Client: How does a binder grip a site where aromatic and aliphatic side chains lie among charges of both signs? It has to cover the greasy parts without stranding polar groups away from water. My target is a peptidyl-prolyl cis-trans isomerase from Myxococcota.

Target sequence: MAATHTPSPAIEQRVAVAADGPRTAVDDTPSAAPPADAQYSESGLASIVLVPGRGTEQPGPGARIRAHYIGWTAADLAKFDSSYDRGEPIDFEAEHVIRGWGEIIGAMVVGERRRVWIPESLAYEGRPGMPAGMLIFDIELLAFEPPAAGG

Starting minibinder, 66 residues: NKELIKLFKKLKKNSSSEIIEKFLIENFGIKSDKAKEIYKKIKKKFKKKISPGAFFFLKNLLKKLQ

Backbone model:
Amino acid sequence: MAATHTPSPAIEQRVAVAADGPRTAVDDTPSAAPPADAQYSESGLASIVLVPGRGTEQPGPGARIRAHYIGWTAADLAKFDSSYDRGEPIDFEAEHVIRGWGEIIGAMVVGERRRVWIPESLAYEGRPGMPAGMLIFDIELLAFEPPAAGG
Amino acid sequence: NKELIKLFKKLKKNSSSEIIEKFLIENFGIKSDKAKEIYKKIKKKFKKKISPGAFFFLKNLLKKLQ
Repeated sequence: MAATHTPSPAIEQRVAVAADGPRTAVDDTPSAAPPADAQYSESGLASIVLVPGRGTEQPGPGARIRAHYIGWTAADLAKFDSSYDRGEPIDFEAEHVIRGWGEIIGAMVVGERRRVWIPESLAYEGRPGMPAGMLIFDIELLAFEPPAAGG
Repeated sequence: NKELIKLFKKLKKNSSSEIIEKFLIENFGIKSDKAKEIYKKIKKKFKKKISPGAFFFLKNLLKKLQ
């Protein structure tokens, strides 16, 4: 029933029932392209929920975020970074990250893990010293709070 | 790489230029004038807060010194 590559209005936050096996097995290196059942946004960002979060509250604009992540380049599936490998999460302001991160974080709730395919136009856009091309991230949202006064 | 992680953590804590430059000199063998140049590149890239791309940037910046 769902159209291939057409964004679905329904958020797929549940484990798929029996039709094609578990979708929450998370230790695999990602596929270079989004799977057929990925959720697409108008911006072209694609994602799947790996672990559902708790509650319904999502970070607002300018929120301060605490997250864990793993990043790969889609071209060769090489892991270029992992906060887990460094032994601690990262804290950042949502407005100080690539556009794809800002968009997906705003759609997450605490405890959620998502895999996201970020087109280059929503990533580093060829900026020197940064990972190139389409990027793939697993993002685990640990906490957020409203923007700090005065910055 | 433990030294790279230590440098990253010092940057996350907003350590002074003197601390960062000394760390680069002592742990990466970088000459003083080059350490100042590297610090400027880092600060220009992360003038507000360290972001998810910062560690990759730092790793690549320093990899060329080996």

Consultant: Structures and binding outcomes here all come from prediction, with nothing measured. The binder's first helix lies along target R86 and E88, a loop places binder P52 against target Y69 and W101, and the fourth helix presents phenylalanines. Each design is compared with the parent sequence, the best so far.

Client: Would F56S be a gain or a loss for binding?

Consultant: A predicted loss. Binder F56, in the fourth helix, rests against target F80, G129, M130 and P131. Serine is probably too small and polar to cover that patch, and the design has no reliable placement on the target.

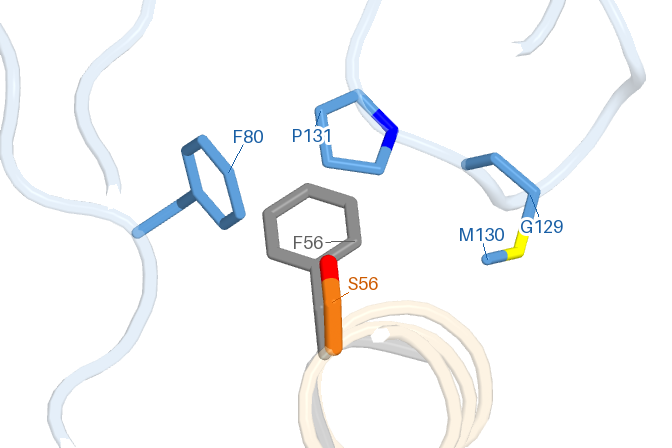
F56S is shown with target F80, G129, M130 and P131, with the old side chain gray, the new one orange and target residues blue. In every panel, a dashed line is a polar contact in that particular model; the text follows the consensus of the predictions, so the two can differ.

Client: What happens if we go with K12Q and F55L?

Consultant: Predicted binding gets weaker. In the first helix, binder K12 forms a salt bridge with target E88 and a hydrogen bond to the P89 backbone. Binder F55, in the fourth, lies against target D81 and R86. The pair gives up a charge and a ring, and either could explain the uncertain pose.

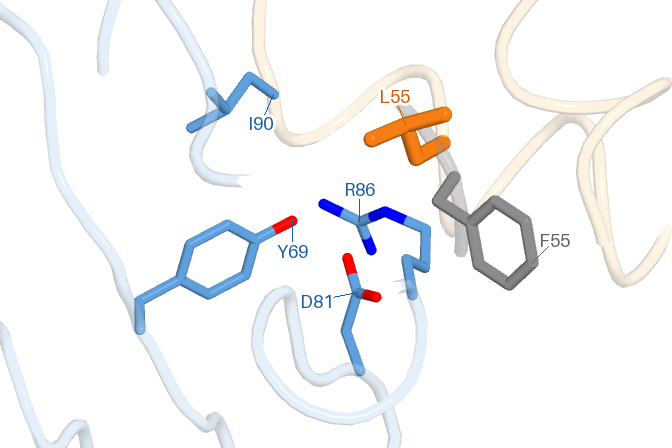
F55L is shown with target Y69, D81, R86 and I90.

Client: Is K12L with F55Y better, worse or the same as the parent sequence?

Consultant: Far worse, as modelled, with no dependable pose. Leucine cannot make the lysine's salt bridge, while tyrosine keeps the ring but adds a hydroxyl that needs room and a partner. Their effects cannot be separated.

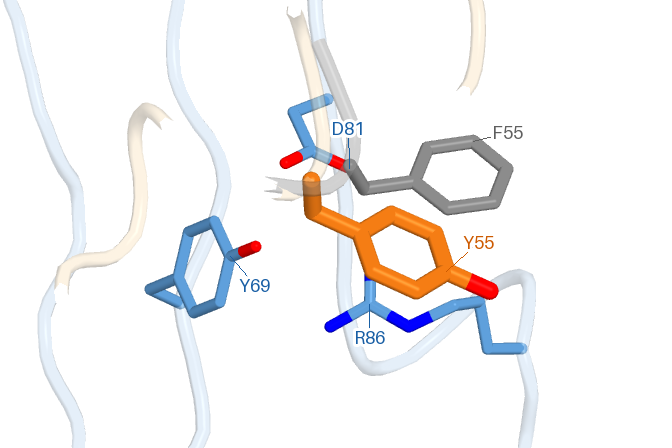
F55Y is shown with target Y69, D81 and R86.

Client: Would F55Q alone be a gain or a loss?

Consultant: An expected loss. Glutamine could in principle hydrogen-bond to target D81 or R86, yet no convincing complex emerges. I infer that a flat ring suits this spot, as aromatic faces often do beside arginine.

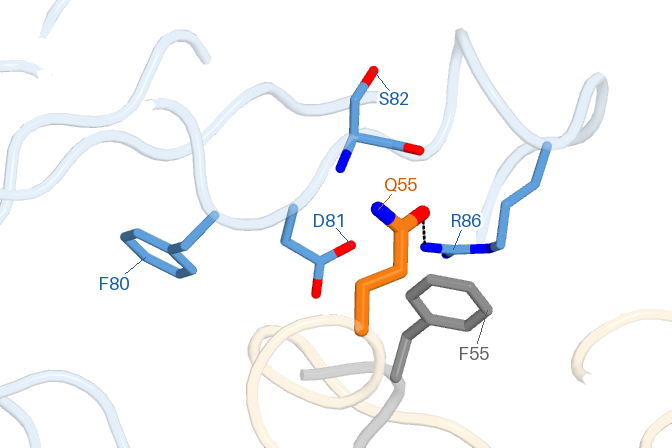
F55Q is shown with target F80, D81, S82 and R86.

Client: What happens with F56L?

Consultant: Predicted binding gets much weaker, and the placement is unreliable. Leucine is still hydrophobic, so greasiness alone seems insufficient. Target F80, M130 and P131 may need the breadth of a ring.

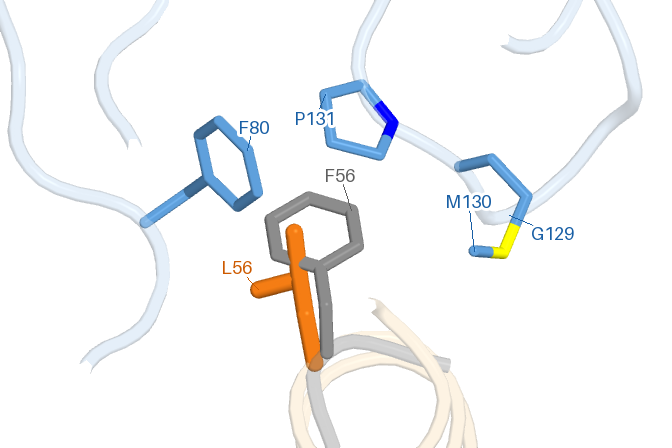
F56L is shown with target F80, G129, M130 and P131.

Client: How does F57N with K59E compare with the parent sequence?

Consultant: Far worse in the prediction. Both sit in the fourth helix, where binder F57 covers target G129 and M130, and binder K59 hydrogen-bonds to the target's F80 backbone. Asparagine offers less nonpolar surface and glutamate cannot donate that bond. With no trustworthy pose, either or both may be responsible.

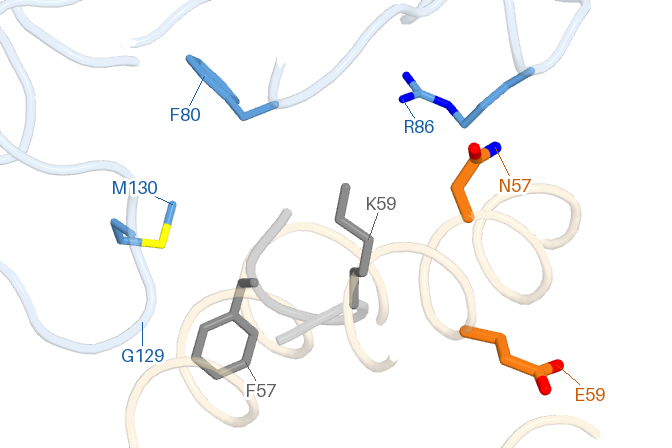
F57N and K59E, laid onto the earlier design's pose, are shown with target F80, R86, G129 and M130.

Client: Gain or loss for F56K?

Consultant: A large predicted loss, again without a settled binding mode. Lysine brings a flexible, charged chain to the nonpolar patch around target F80 and M130, which probably compensates poorly for the missing ring.

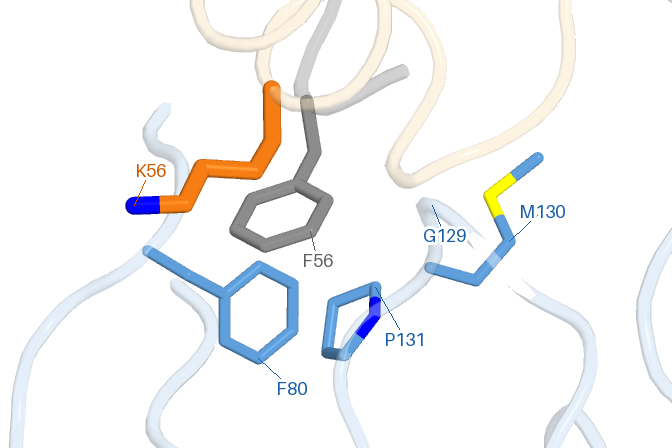
F56K is shown with target F80, G129, M130 and P131.

Client: What if we go with K12L and K48E?

Consultant: Binding is expected to weaken sharply. Position 12 can no longer pair with target E88, and binder K48, a loop residue against target H96, has its charge reversed. The pose is too uncertain to show which matters more. The starting sequence remains the parent.

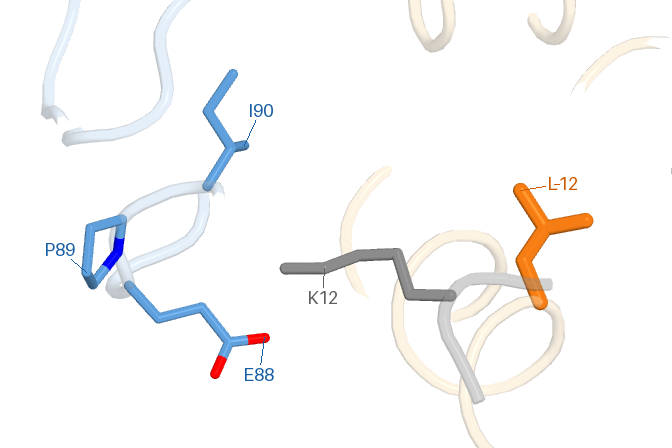
K12L is shown with target E88, P89 and I90.

Client: Is K9R better, worse or the same?

Consultant: Better, as computed. Binder K9, in the first helix, only grazes target R86 and E88. Arginine lies against E88, forms a salt bridge with it and hydrogen-bonds to the R86 backbone. The charge is unchanged, so the benefit likely comes from the reach and extra donors of the guanidinium group. K9R joins the parent sequence.

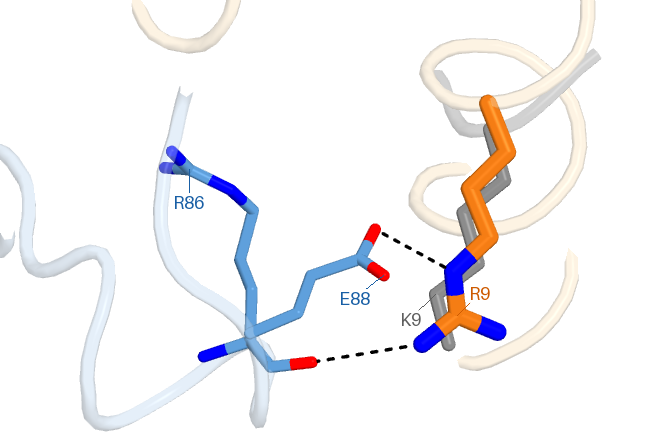
K9R is shown with target R86 and E88.

Client: Would K41I with S51I be a gain or a loss?

Consultant: A predicted gain. Position 41, in the third helix, has no lasting target contact before or after. In the loop, binder S51 only brushes the target, whereas I51 nestles against target F92, V97 and W101 and makes backbone-to-backbone hydrogen bonds with H96 and I98. Filling that hydrophobic surface is the likelier cause, though neither substitution is tested alone.

The pose also shifts. Binder K12 trades its salt bridge to target E88 for a hydrogen bond to the D91 backbone. Binder K49 gives up a salt bridge to target E93 and reaches V97 and the R127 backbone, while binder P52 leaves target I90. Both substitutions are carried forward.

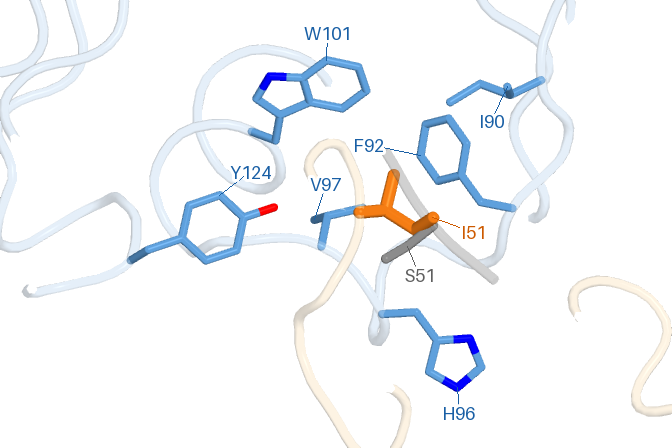
S51I is shown with target I90, F92, H96, V97, W101 and Y124.

Client: What happens with A54E?

Consultant: Predicted binding improves. Binder A54, in the fourth helix, hardly meets target M130, and glutamate finds no steady partner. The newly gained contacts of binder K12 and K49 also disappear, so the contacts do not explain the result. An acid might help this lysine-rich binder's helix, but that is conjecture. A54E enters the parent sequence.

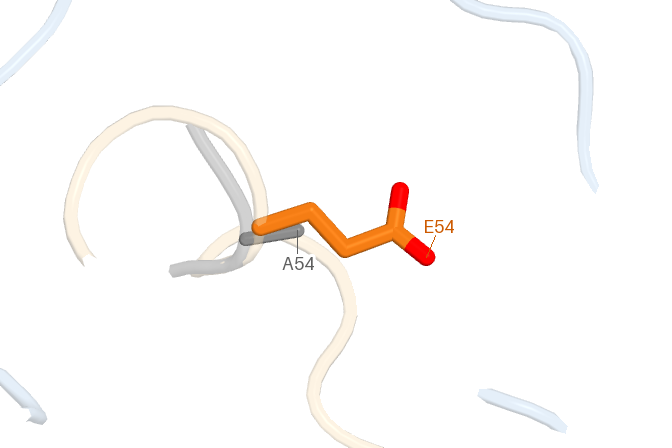
A54E is shown, with no target residue close enough to be drawn.

Client: Is K12Y better, worse or the same as that parent?

Consultant: Far worse, by prediction. Binder K12 now only skims target D91, and tyrosine hydrogen-bonds to that residue's backbone. However, binder K45 loses contact with target M130, and binder P52 loses its backbone hydrogen bond to target Y69. The bulky ring may gain its bond by unseating the binder elsewhere.

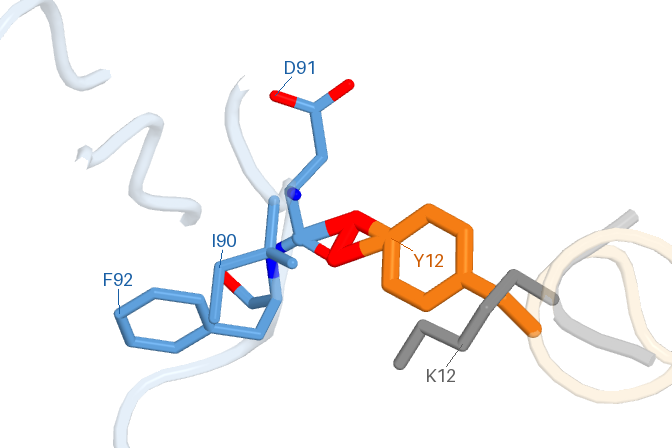
K12Y is shown with target I90, D91 and F92.

Client: Gain or loss for I50V with F55L?

Consultant: A modelled loss. Binder I50, in the loop, leans on target Y124 and M130. The smaller valine keeps M130 and the backbone hydrogen bond to Y124, and adds a backbone bond with H96, but no longer nestles against Y124. Binder L55 still meets target D81 and R86.

Elsewhere, binder K49 regains target V97 and R127, while binder F8 leaves target R86, binder R9 fits less closely against target E88, and the bond from binder P52 to target Y69 goes. Either substitution could be loosening the fit.

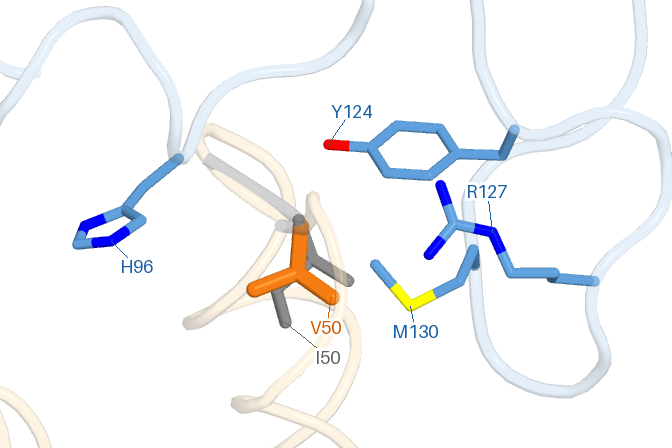
I50V is shown with target H96, Y124, R127 and M130.

Client: What happens if we go with K48L and K49E?

Consultant: Predicted binding gets much weaker. These loop positions keep their contacts, 48 through its backbone to target R127 and 49 against target H96. But binder K45 leaves target M130, binder F57 leaves target G129, and binder I51 loses its backbone bond with target H96. Making the loop less positive near target E95 may disturb its seating, though neither substitution is isolated.

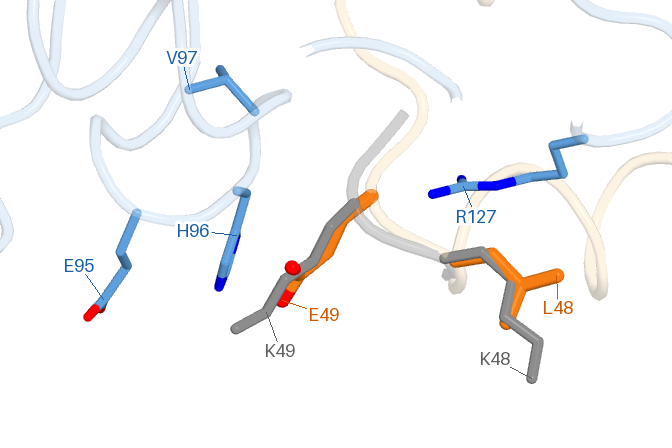
K49E and K48L are shown with target E95, H96, V97 and R127.

Client: Is F56D better, worse or the same?

Consultant: Far worse, as predicted. Aspartate still touches target F80 but loses G129, M130 and P131. Binder I51 also comes away from target H96, and binder F57 from target G129. Together with serine, leucine and lysine, this suggests that the ring at 56 both covers its patch and steadies its neighbours.

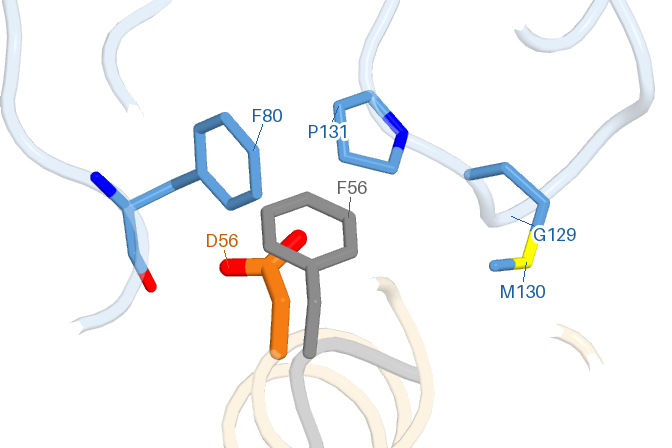
F56D is shown with target F80, G129, M130 and P131.

Client: Would I50L be a gain or a loss?

Consultant: A computed loss. Like valine, leucine keeps target M130 and the backbone bond to Y124 and adds a backbone bond with H96, yet gives up the close fit against Y124. New contacts from binder K49 to target R127 and binder I51 to target W101 do not make up for it. Leucine and isoleucine are isomers, so shape seems to matter here.

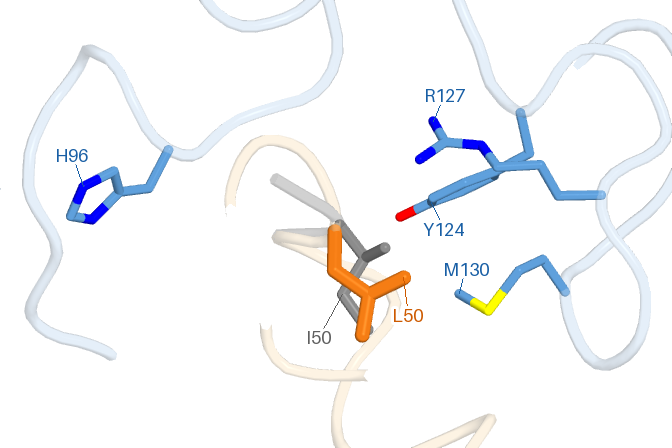
I50L is shown with target H96, Y124, R127 and M130.

Client: Which design is best overall?

Consultant: The one carrying K9R, K41I, S51I and A54E. It is predicted to bind far better than the start, with a confidently modelled interface.

Final sequence: NKELIKLFRKLKKNSSSEIIEKFLIENFGIKSDKAKEIYKIIKKKFKKKIIPGEFFFLKNLLKKLQ

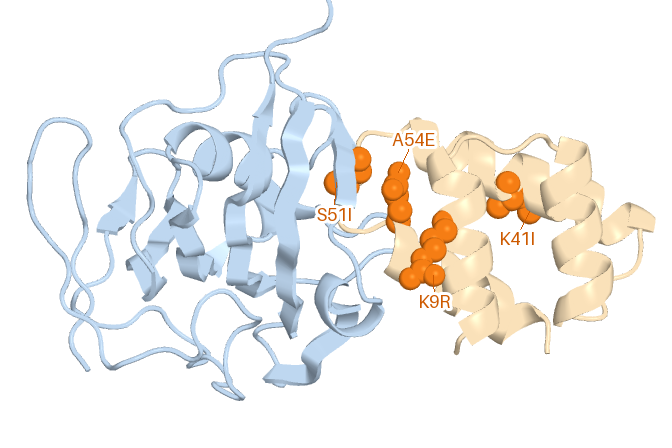
The final complex is shown with the target pale blue, the binder pale orange and side chains that differ from the start as orange spheres.

Client: So what does this target want from a binder?

Consultant: The predictions favor a closely fitted hydrophobic loop. Binder I50 fits target Y124 and M130, I51 fits F92 and V97, and P52 sits against Y69, I98, W101 and F137. Backbone hydrogen bonds from binder positions 50 to 53 anchor it to target Y69, H96, I98 and Y124.

They also favor phenylalanine at binder 56, over target F80 and G129 to P131, and at 55, beside target D81 and R86. Arginine at binder 9 suits target E88 and the R86 backbone. Glutamate at 54 is favored for unclear reasons, while the case for I41, I51, F57 and the lysines at 48, 49 and 59 rests on paired substitutions.

The predictions argue against replacing the rings at 55 and 56, reshaping I50, putting tyrosine at 12 or stripping positive charge from the loop. A new hydrogen bond is no assurance of better predicted binding when the fit loosens elsewhere.